Engineer: The target is a thioredoxin-dependent peroxiredoxin from Bacillales, possibly one domain of it: MNSLNDQLAAVTADFVKAAPQEILEVFARAADALVNLAPEGLQIGAKAPDFVLLNPSGNEVRLYEELKKGPVILVFYRGAWCPYCNLTLAAYQHALGDIHATGAQLVAVSPQTPDASLTMQEKHDLQFHVLSDKGNVTADAYKLTFSLQKELIDVHRKLGIELSLFNGDEAWRLPVPATFVVSQERVVTYAYVNTDHTHRTDPRDVLEHLKSK

The starting design is a 66-residue minibinder: KKIKKLINLIAYIEKMSKEMIDDAIIEIKRLKRQGKLTKKSKKKILKPVKIAFIGYYDTIKDFIKK

Folding the sequences together gives this model.
């Protein structure tokens, strides 16, 4: 069984093999720029901001109500258009039974519309909350957002990604992918924030954190 | 060298195209099950697919011209 890290690396290897050099160079420049201007994300020990976000059915989900049930794993992801995000959420679904066994709940958040979030939920048969953060309001509060540079926007379009159609606005803003664990006391106890969008937290690392308390 | 890269690019685009179409099919089937599939809603669902194919075509065209 291939680990999440192996699956992510395979996606990157396929892309590097296939993409024209000028596209690879745009991604390299964008990655360098983001390292220098990187959103820090909330730090361990910070109070986790509350939020109320819509699930794909249009019903509200509130973080502080979910915390009454146990700790919450928060996964900020980019969208169903992102192959790394698809692999990541599928891995978390595979681990969901083990996550629930620790008493934790899993919540995934993206700037996508509810319709786009529902497509993500349906294609992977996700049994956890998949919420729509319209306008990146929650991602802003978690200090994760960045704006894409013009040349990066152009490359996304060349790769078939018209972000405005997935997010329902023309902002071209995304969260840096991130994983947090929020305790029932509303405190961030685990934080992984990586400006390199090709890396994600393996659910086994989060489970190890939850078990080690 | 250039031909090999073009073959790899086309194969990658084929994979991405399949995923985009599959996502659209999931949504179309959902609306049909709900009795909500109309000409307008179908057009809305297919718009991202249409735009994606334009982007893929432009990428191949630009690569061939160089």
């Amino acid at each position: 069984m291939n680990s999440l890290n192996d699956q992510l690396a395979a996606v990157t290897a396929d892309f590097v093999k296939a993409a024209p050099q000028e596209i690879l160079e745009v991604f390299a420049r964008a990655a360098d720029a983001l390292v220098n201007l990187a959103p820090e994300g909330l730090q361990i020990g910070a109070k986790a901001p509350d939020f109320v976000l819509l699930n794909p059915s249009g019903n509200e989900v509130r973080l502080y109500e979910e915390l009454k049930k146990g700790p919450v794993i928060l996964v900020f992801y980019r969208g169903a258009w992102c192959p790394y995000c698809n692999l990541t959420l599928a891995a978390y679904q595979h681990a969901l039974g083990d996550i629930h066994a620790t008493g934790a709940q899993l919540v995934a958040v993206s700037p996508q519309t509810p319709d786009a979030s529902l497509t993500m939920q349906e294609k992977h048969d996700l049994q956890f909350h998949v919420l729509s953060d319209k306008g990146n309001v929650t991602a802003d509060a978690y200090k994760l957002t960045f704006s894409l540079q013009k040349e990066l926007i152009d490359v996304h379009r060349k790769l078939g990604i018209e972000l405005s159609l997935f997010n329902g606005d023309e902002a071209w803003r995304l969260p840096v992918p991130a994983t947090f664990v929020v305790s029932q006391e509303r405190v961030v106890t685990y934080a992984y924030v990586n400006t390199d969008h090709t890396h994600r937290t393996d659910p086994r690392d989060v489970l190890e954190h939850l078990k080690s308390k | 060298k250039k031909i090999k890269k073009l073959i790899n690019l086309i194969a990658y685009i084929e994979k991405m195209s399949k995923e985009m179409i599959d996502d659209a099919i999931i949504e179309i089937k959902r609306l049909k099950r709900q009795g909500k599939l109309t000409k307008k809603s179908k057009k809305k669902i297919l718009k991202p697919v249409k735009i994606a194919f334009i982007g893929y075509y432009d990428t191949i065209k630009d690569f061939i011209k160089k």

How does it sit?

Analyst: Its first helix runs from target residues Asp14 through Pro20 to a patch around Asp115 and Lys123. Its second lies along the target's Lys158 through Leu165. All structures and binding changes here are predictions, not measurements.

Engineer: Binder Arg33 grazes target Glu122. Does Arg33Gln enhance affinity, reduce it or leave it unchanged?

Analyst: It reduces predicted affinity. Glutamine makes no lasting contact, and binder Asp23 stops resting against target Lys123. Positive charge near Glu122 may help.

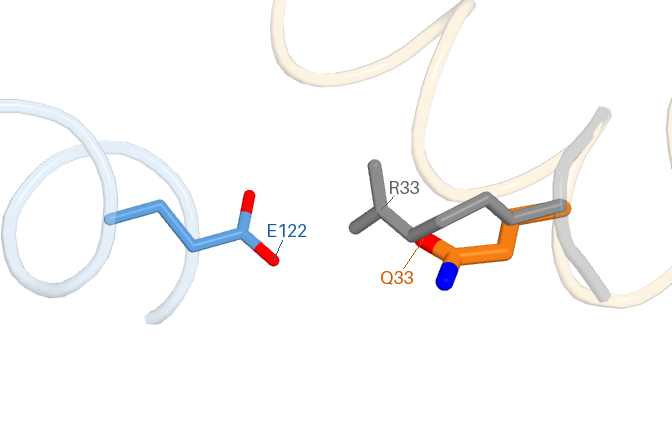
Arg33Gln near target Glu122, with the old side chain gray, the new one orange and target residues blue. Only one of the repeated predictions is pictured each time, with dashes for its possible hydrogen bonds; the description keeps to bonds found in a majority of the models.

Engineer: Binder Ala52 sits against target Gly160. How does Ala52Leu compare with the template, our best design so far?

Analyst: It is predicted to fall far short. No reliable pose emerges; leucine probably cannot fit so close to the target's backbone.

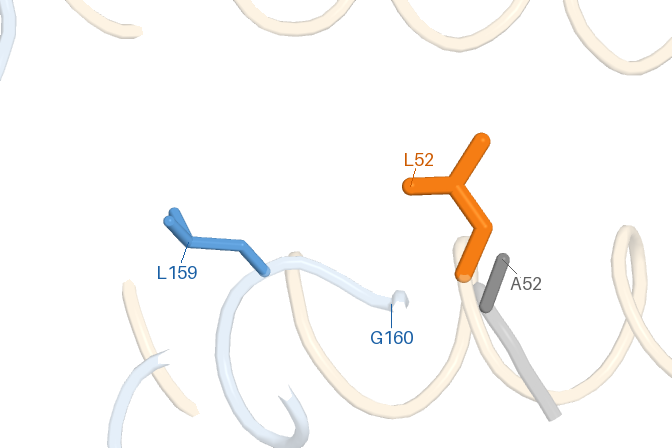
Ala52Leu beside target Leu159 and Gly160.

Engineer: Binder Tyr56 covers target Leu159 and Gly160. Is Tyr56Gln a gain or a loss?

Analyst: A predicted loss, with the binder's placement uncertain. This patch may need the ring's broad surface.

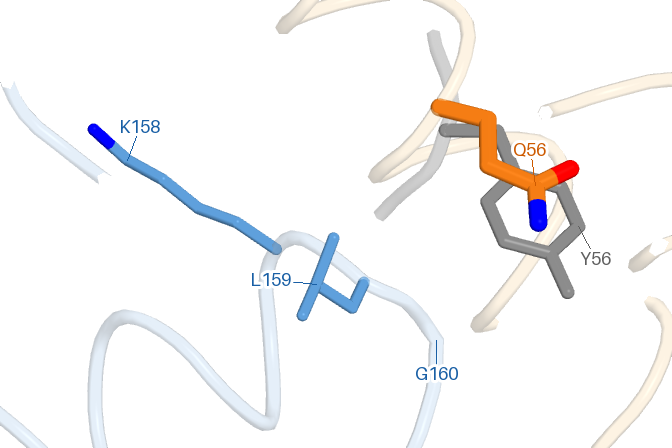
Tyr56Gln beside target Lys158, Leu159 and Gly160.

Engineer: Binder Lys5 hydrogen-bonds to the backbone of target Val16, Lys17 and Ala19. My budget covers only improvements. Does Lys5Leu together with Tyr56Gln qualify?

Analyst: It doesn't; computed binding drops sharply, and the pose is unresolved. This mutant fares worse than Tyr56Gln alone, plausibly because leucine's side chain cannot donate those hydrogen bonds.

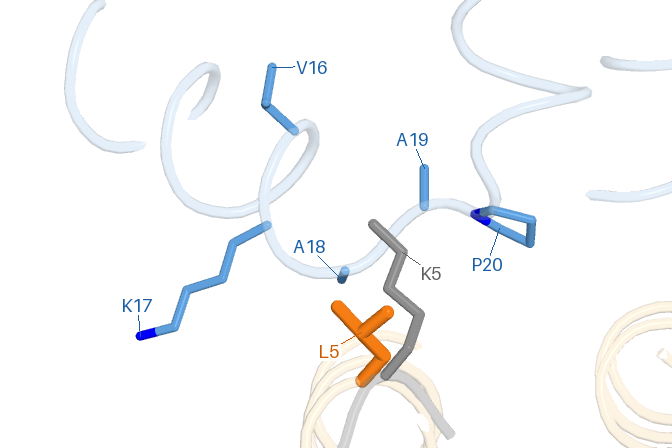
Lys5Leu beside target Val16 through Pro20.

Engineer: Binder Leu9 rests on target Pro20. How would binding shift with Leu9Ala?

Analyst: It is expected to weaken greatly. There is no dependable pose, but alanine is probably too short to cover the proline ring.

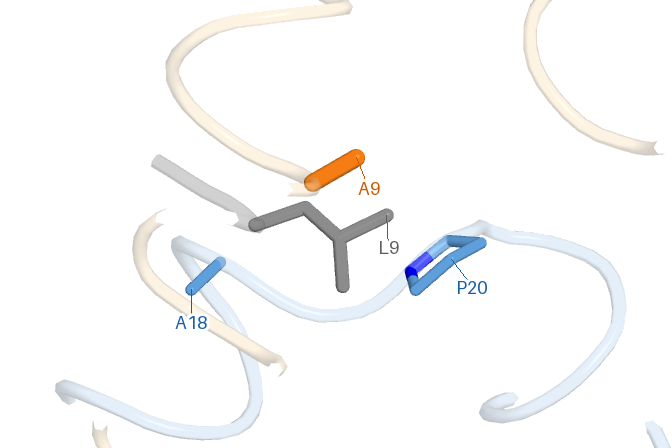
Leu9Ala near target Ala18 and Pro20.

Engineer: Binder Asp23 touches target Thr119 and forms a salt bridge with Lys123. Categorise Asp23Gly combined with Leu9Lys, at that Pro20 contact.

Analyst: Affinity-reducing, by prediction, with no settled pose. Glycine removes the bridge and may loosen the helix, while lysine brings charge to a nonpolar contact. Either substitution could be responsible.

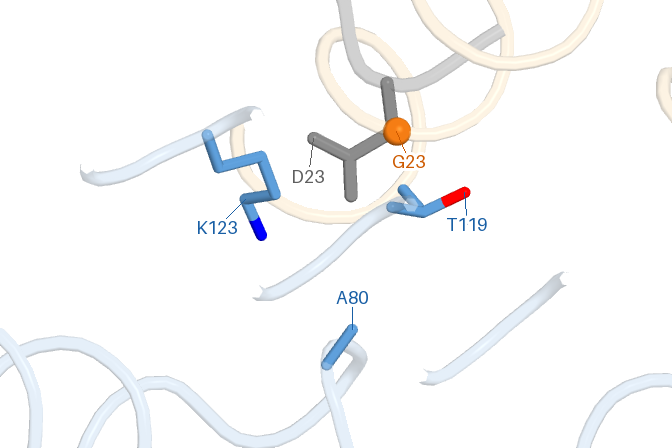
Asp23Gly near target Ala80, Thr119 and Lys123.

Engineer: Binder Arg30 lies against target Leu118 and pairs with Glu122. How does Arg30Leu compare with the template?

Analyst: It matches closely in predicted affinity, so the template stays. Leucine loses the salt bridge but touches both residues, suggesting that nonpolar contact can compensate.

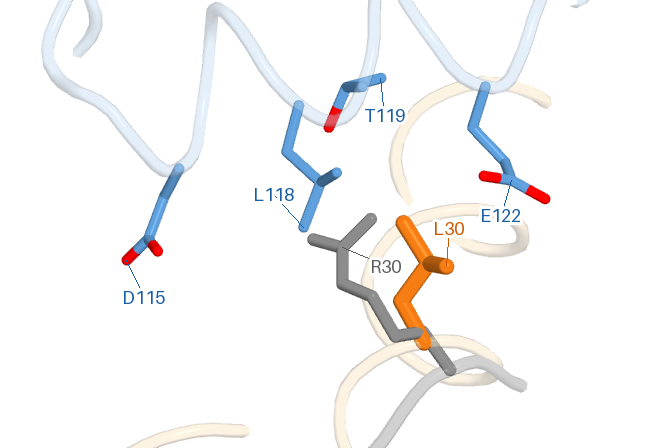
Arg30Leu among target Asp115, Leu118, Thr119 and Glu122.

Engineer: Binder Phe63 also meets target Pro20. Is Phe63Leu a gain or a loss?

Analyst: A loss, as modelled. Leucine has no stable contact, although binder Arg30 gains a hydrogen bond to target Asp115's backbone. Reaching the proline seems to take the larger side chain.

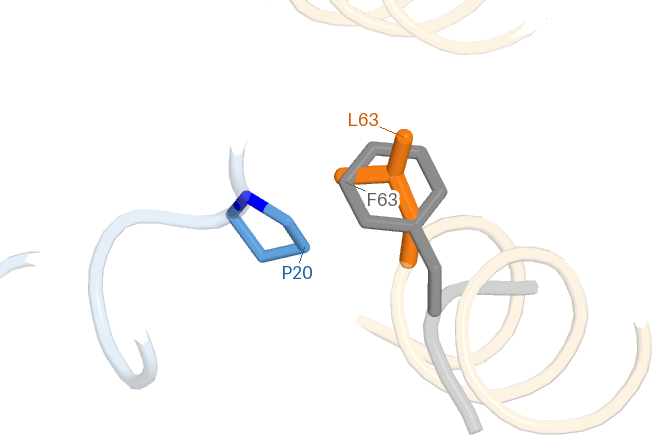
Phe63Leu near target Pro20.

Engineer: Binder Glu27 sits near a like charge, target Asp115. Does Glu27Leu make the budget alongside Lys5Ile, which replaces the backbone-bonding lysine?

Analyst: It doesn't; predicted binding goes down, and placement is uncertain. Losing lysine's hydrogen bonds is a plausible cause, but this mutant cannot separate the substitutions.

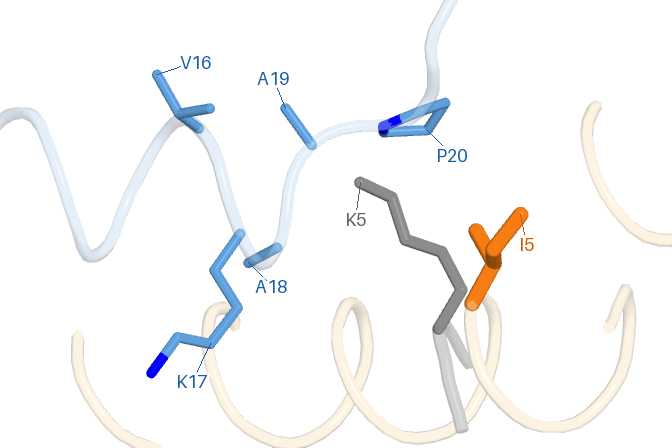
Lys5Ile beside target Val16 through Pro20.

Engineer: Binder Asn8 contacts target Lys17 and Ala18. How would binding shift with Asn8Tyr?

Analyst: It is predicted to strengthen greatly, making this mutant the template. Tyrosine meets the same residues, probably covering more of their nonpolar surface. Elsewhere, binder Arg30 gains a hydrogen bond to target Thr119, and binder Lys66 settles against target Glu22.

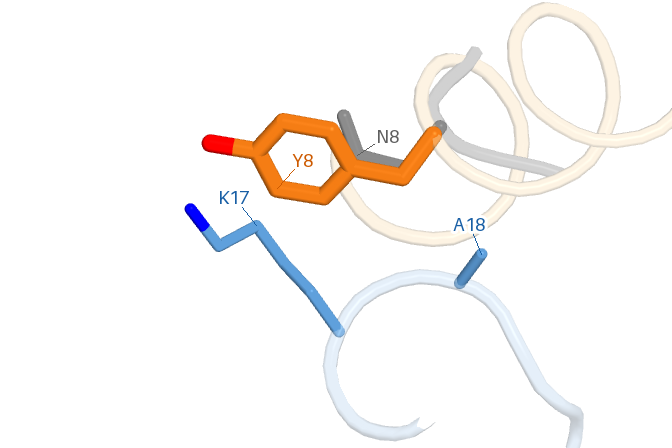
Asn8Tyr beside target Lys17 and Ala18.

Engineer: Binder Glu27 still faces target Asp115. How would you categorise Glu27Gln?

Analyst: As affinity-reducing in the predictions. Glutamine only brushes target Thr119, while binder Met20 and Lys66 lose contact with target Phe166 and Glu22, respectively. Removing repulsion would ordinarily help, so the local contacts don't explain this.

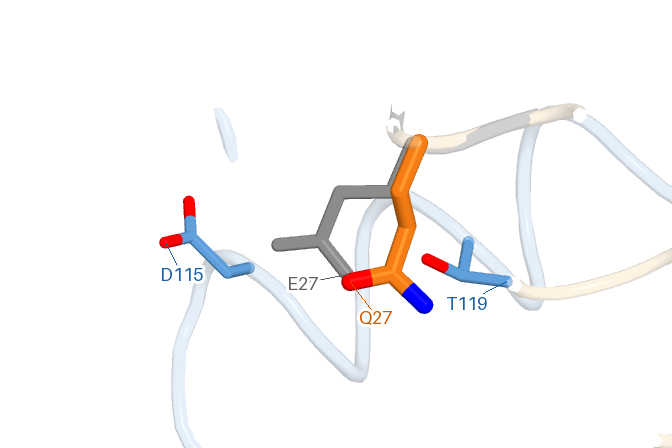
Glu27Gln near target Asp115 and Thr119.

Engineer: Binder Asp23 pairs with target Lys123, while binder Thr38, in a loop, has no regular partner. How does Asp23Glu with Thr38Asn compare with the template?

Analyst: Its computed affinity falls far short, without a trustworthy pose. Glutamate keeps the charge but may be too long, or the loop substitution may disturb the fold.

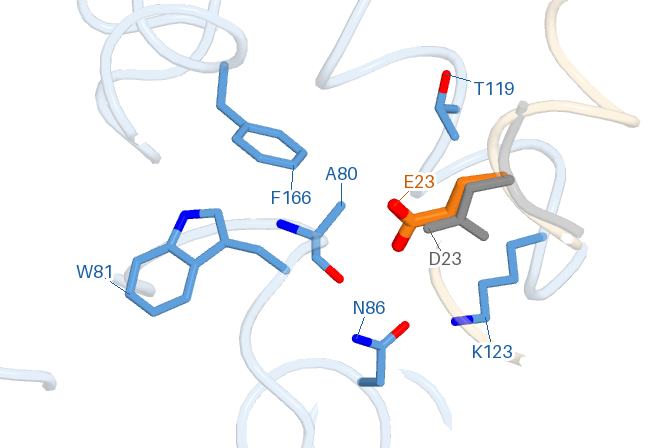
Asp23Glu near target Trp81, Thr119, Lys123 and Phe166.

Engineer: Binder Gly55 skims target Arg157 and Lys158. Is Gly55Ala a gain or a loss?

Analyst: A predicted loss. Alanine presses on Lys158, and binder Tyr56 gains a hydrogen bond to target Leu159's backbone. However, binder Asp62 loses its salt bridge to Lys158, and binder Met20 and Asp23 lose packing contacts. The added methyl may nudge the binder out of position.

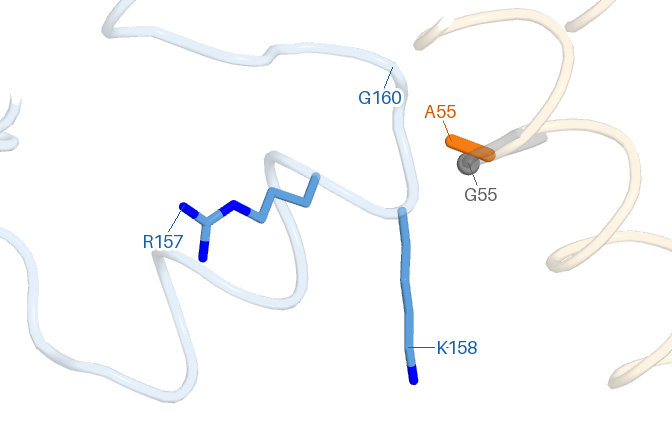
Gly55Ala beside target Arg157, Lys158 and Gly160.

Engineer: Binder Asp22 and Leu31 have no persistent target contacts. Does Asp22Glu with Leu31Tyr qualify for the budget?

Analyst: It qualifies; predicted binding goes up, and both substitutions join the template. Tyr31 rests on target Asp115 and hydrogen-bonds to it, and binder Arg30 gains a salt bridge there. Binder Glu22 stays unengaged, so tyrosine seems the likelier contributor, though neither substitution is tested alone.

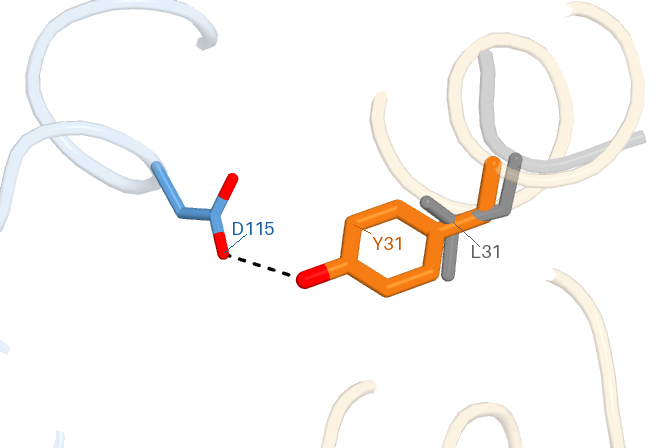
Leu31Tyr beside target Asp115.

Engineer: In this template, binder Met20 only lightly touches target Gly160 and Phe166. How would binding shift with Met20Arg?

Analyst: It is expected to strengthen, and the substitution is kept. Arginine lies against target Trp81, though near the like charge of target Lys123. A favorable contact between its positive group and the aromatic ring may outweigh that repulsion.

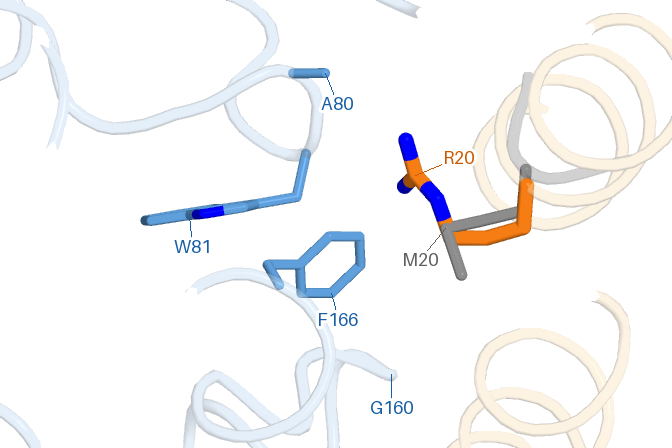
Met20Arg among target Ala80, Trp81, Gly160 and Phe166.

Engineer: Which design is best overall?

Analyst: The one carrying Asn8Tyr, Met20Arg, Asp22Glu and Leu31Tyr, predicted to bind far better than the start, with a confidently modelled interface: KKIKKLIYLIAYIEKMSKERIEDAIIEIKRYKRQGKLTKKSKKKILKPVKIAFIGYYDTIKDFIKK

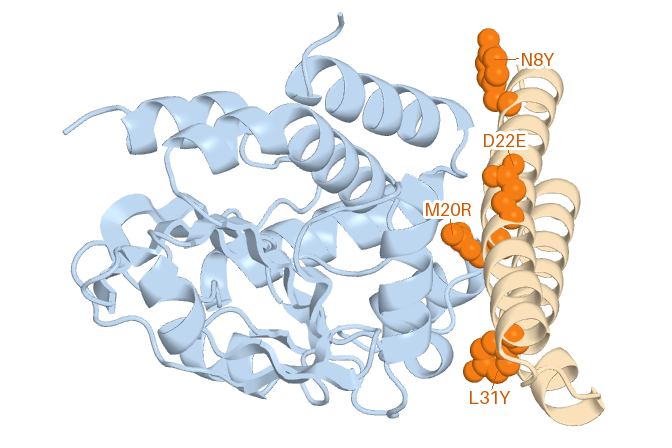
The final complex, with the target pale blue, the binder pale orange and substituted side chains as orange spheres.

Engineer: What does this target want from a binder?

Analyst: Around target Val16 through Pro20, the predictions favor a hydrogen-bond donor, binder Lys5, and bulky side chains at Tyr8, Leu9 and Phe63. Along target Lys158 through Gly160, they favor small binder residues, Ala52 and Gly55, beside aromatic Tyr56.

They also favor binder Arg20 against target Trp81, apparently the short, acidic Asp23 against target Lys123, and probably Tyr31 bonding to target Asp115. Binder position 30 accepts arginine or leucine, while Glu27 and Arg33 both outperform glutamine. The predictions argue against crowding the target's backbone near Gly160, trimming the side chains around its Pro20, or assuming that removing a like charge must help.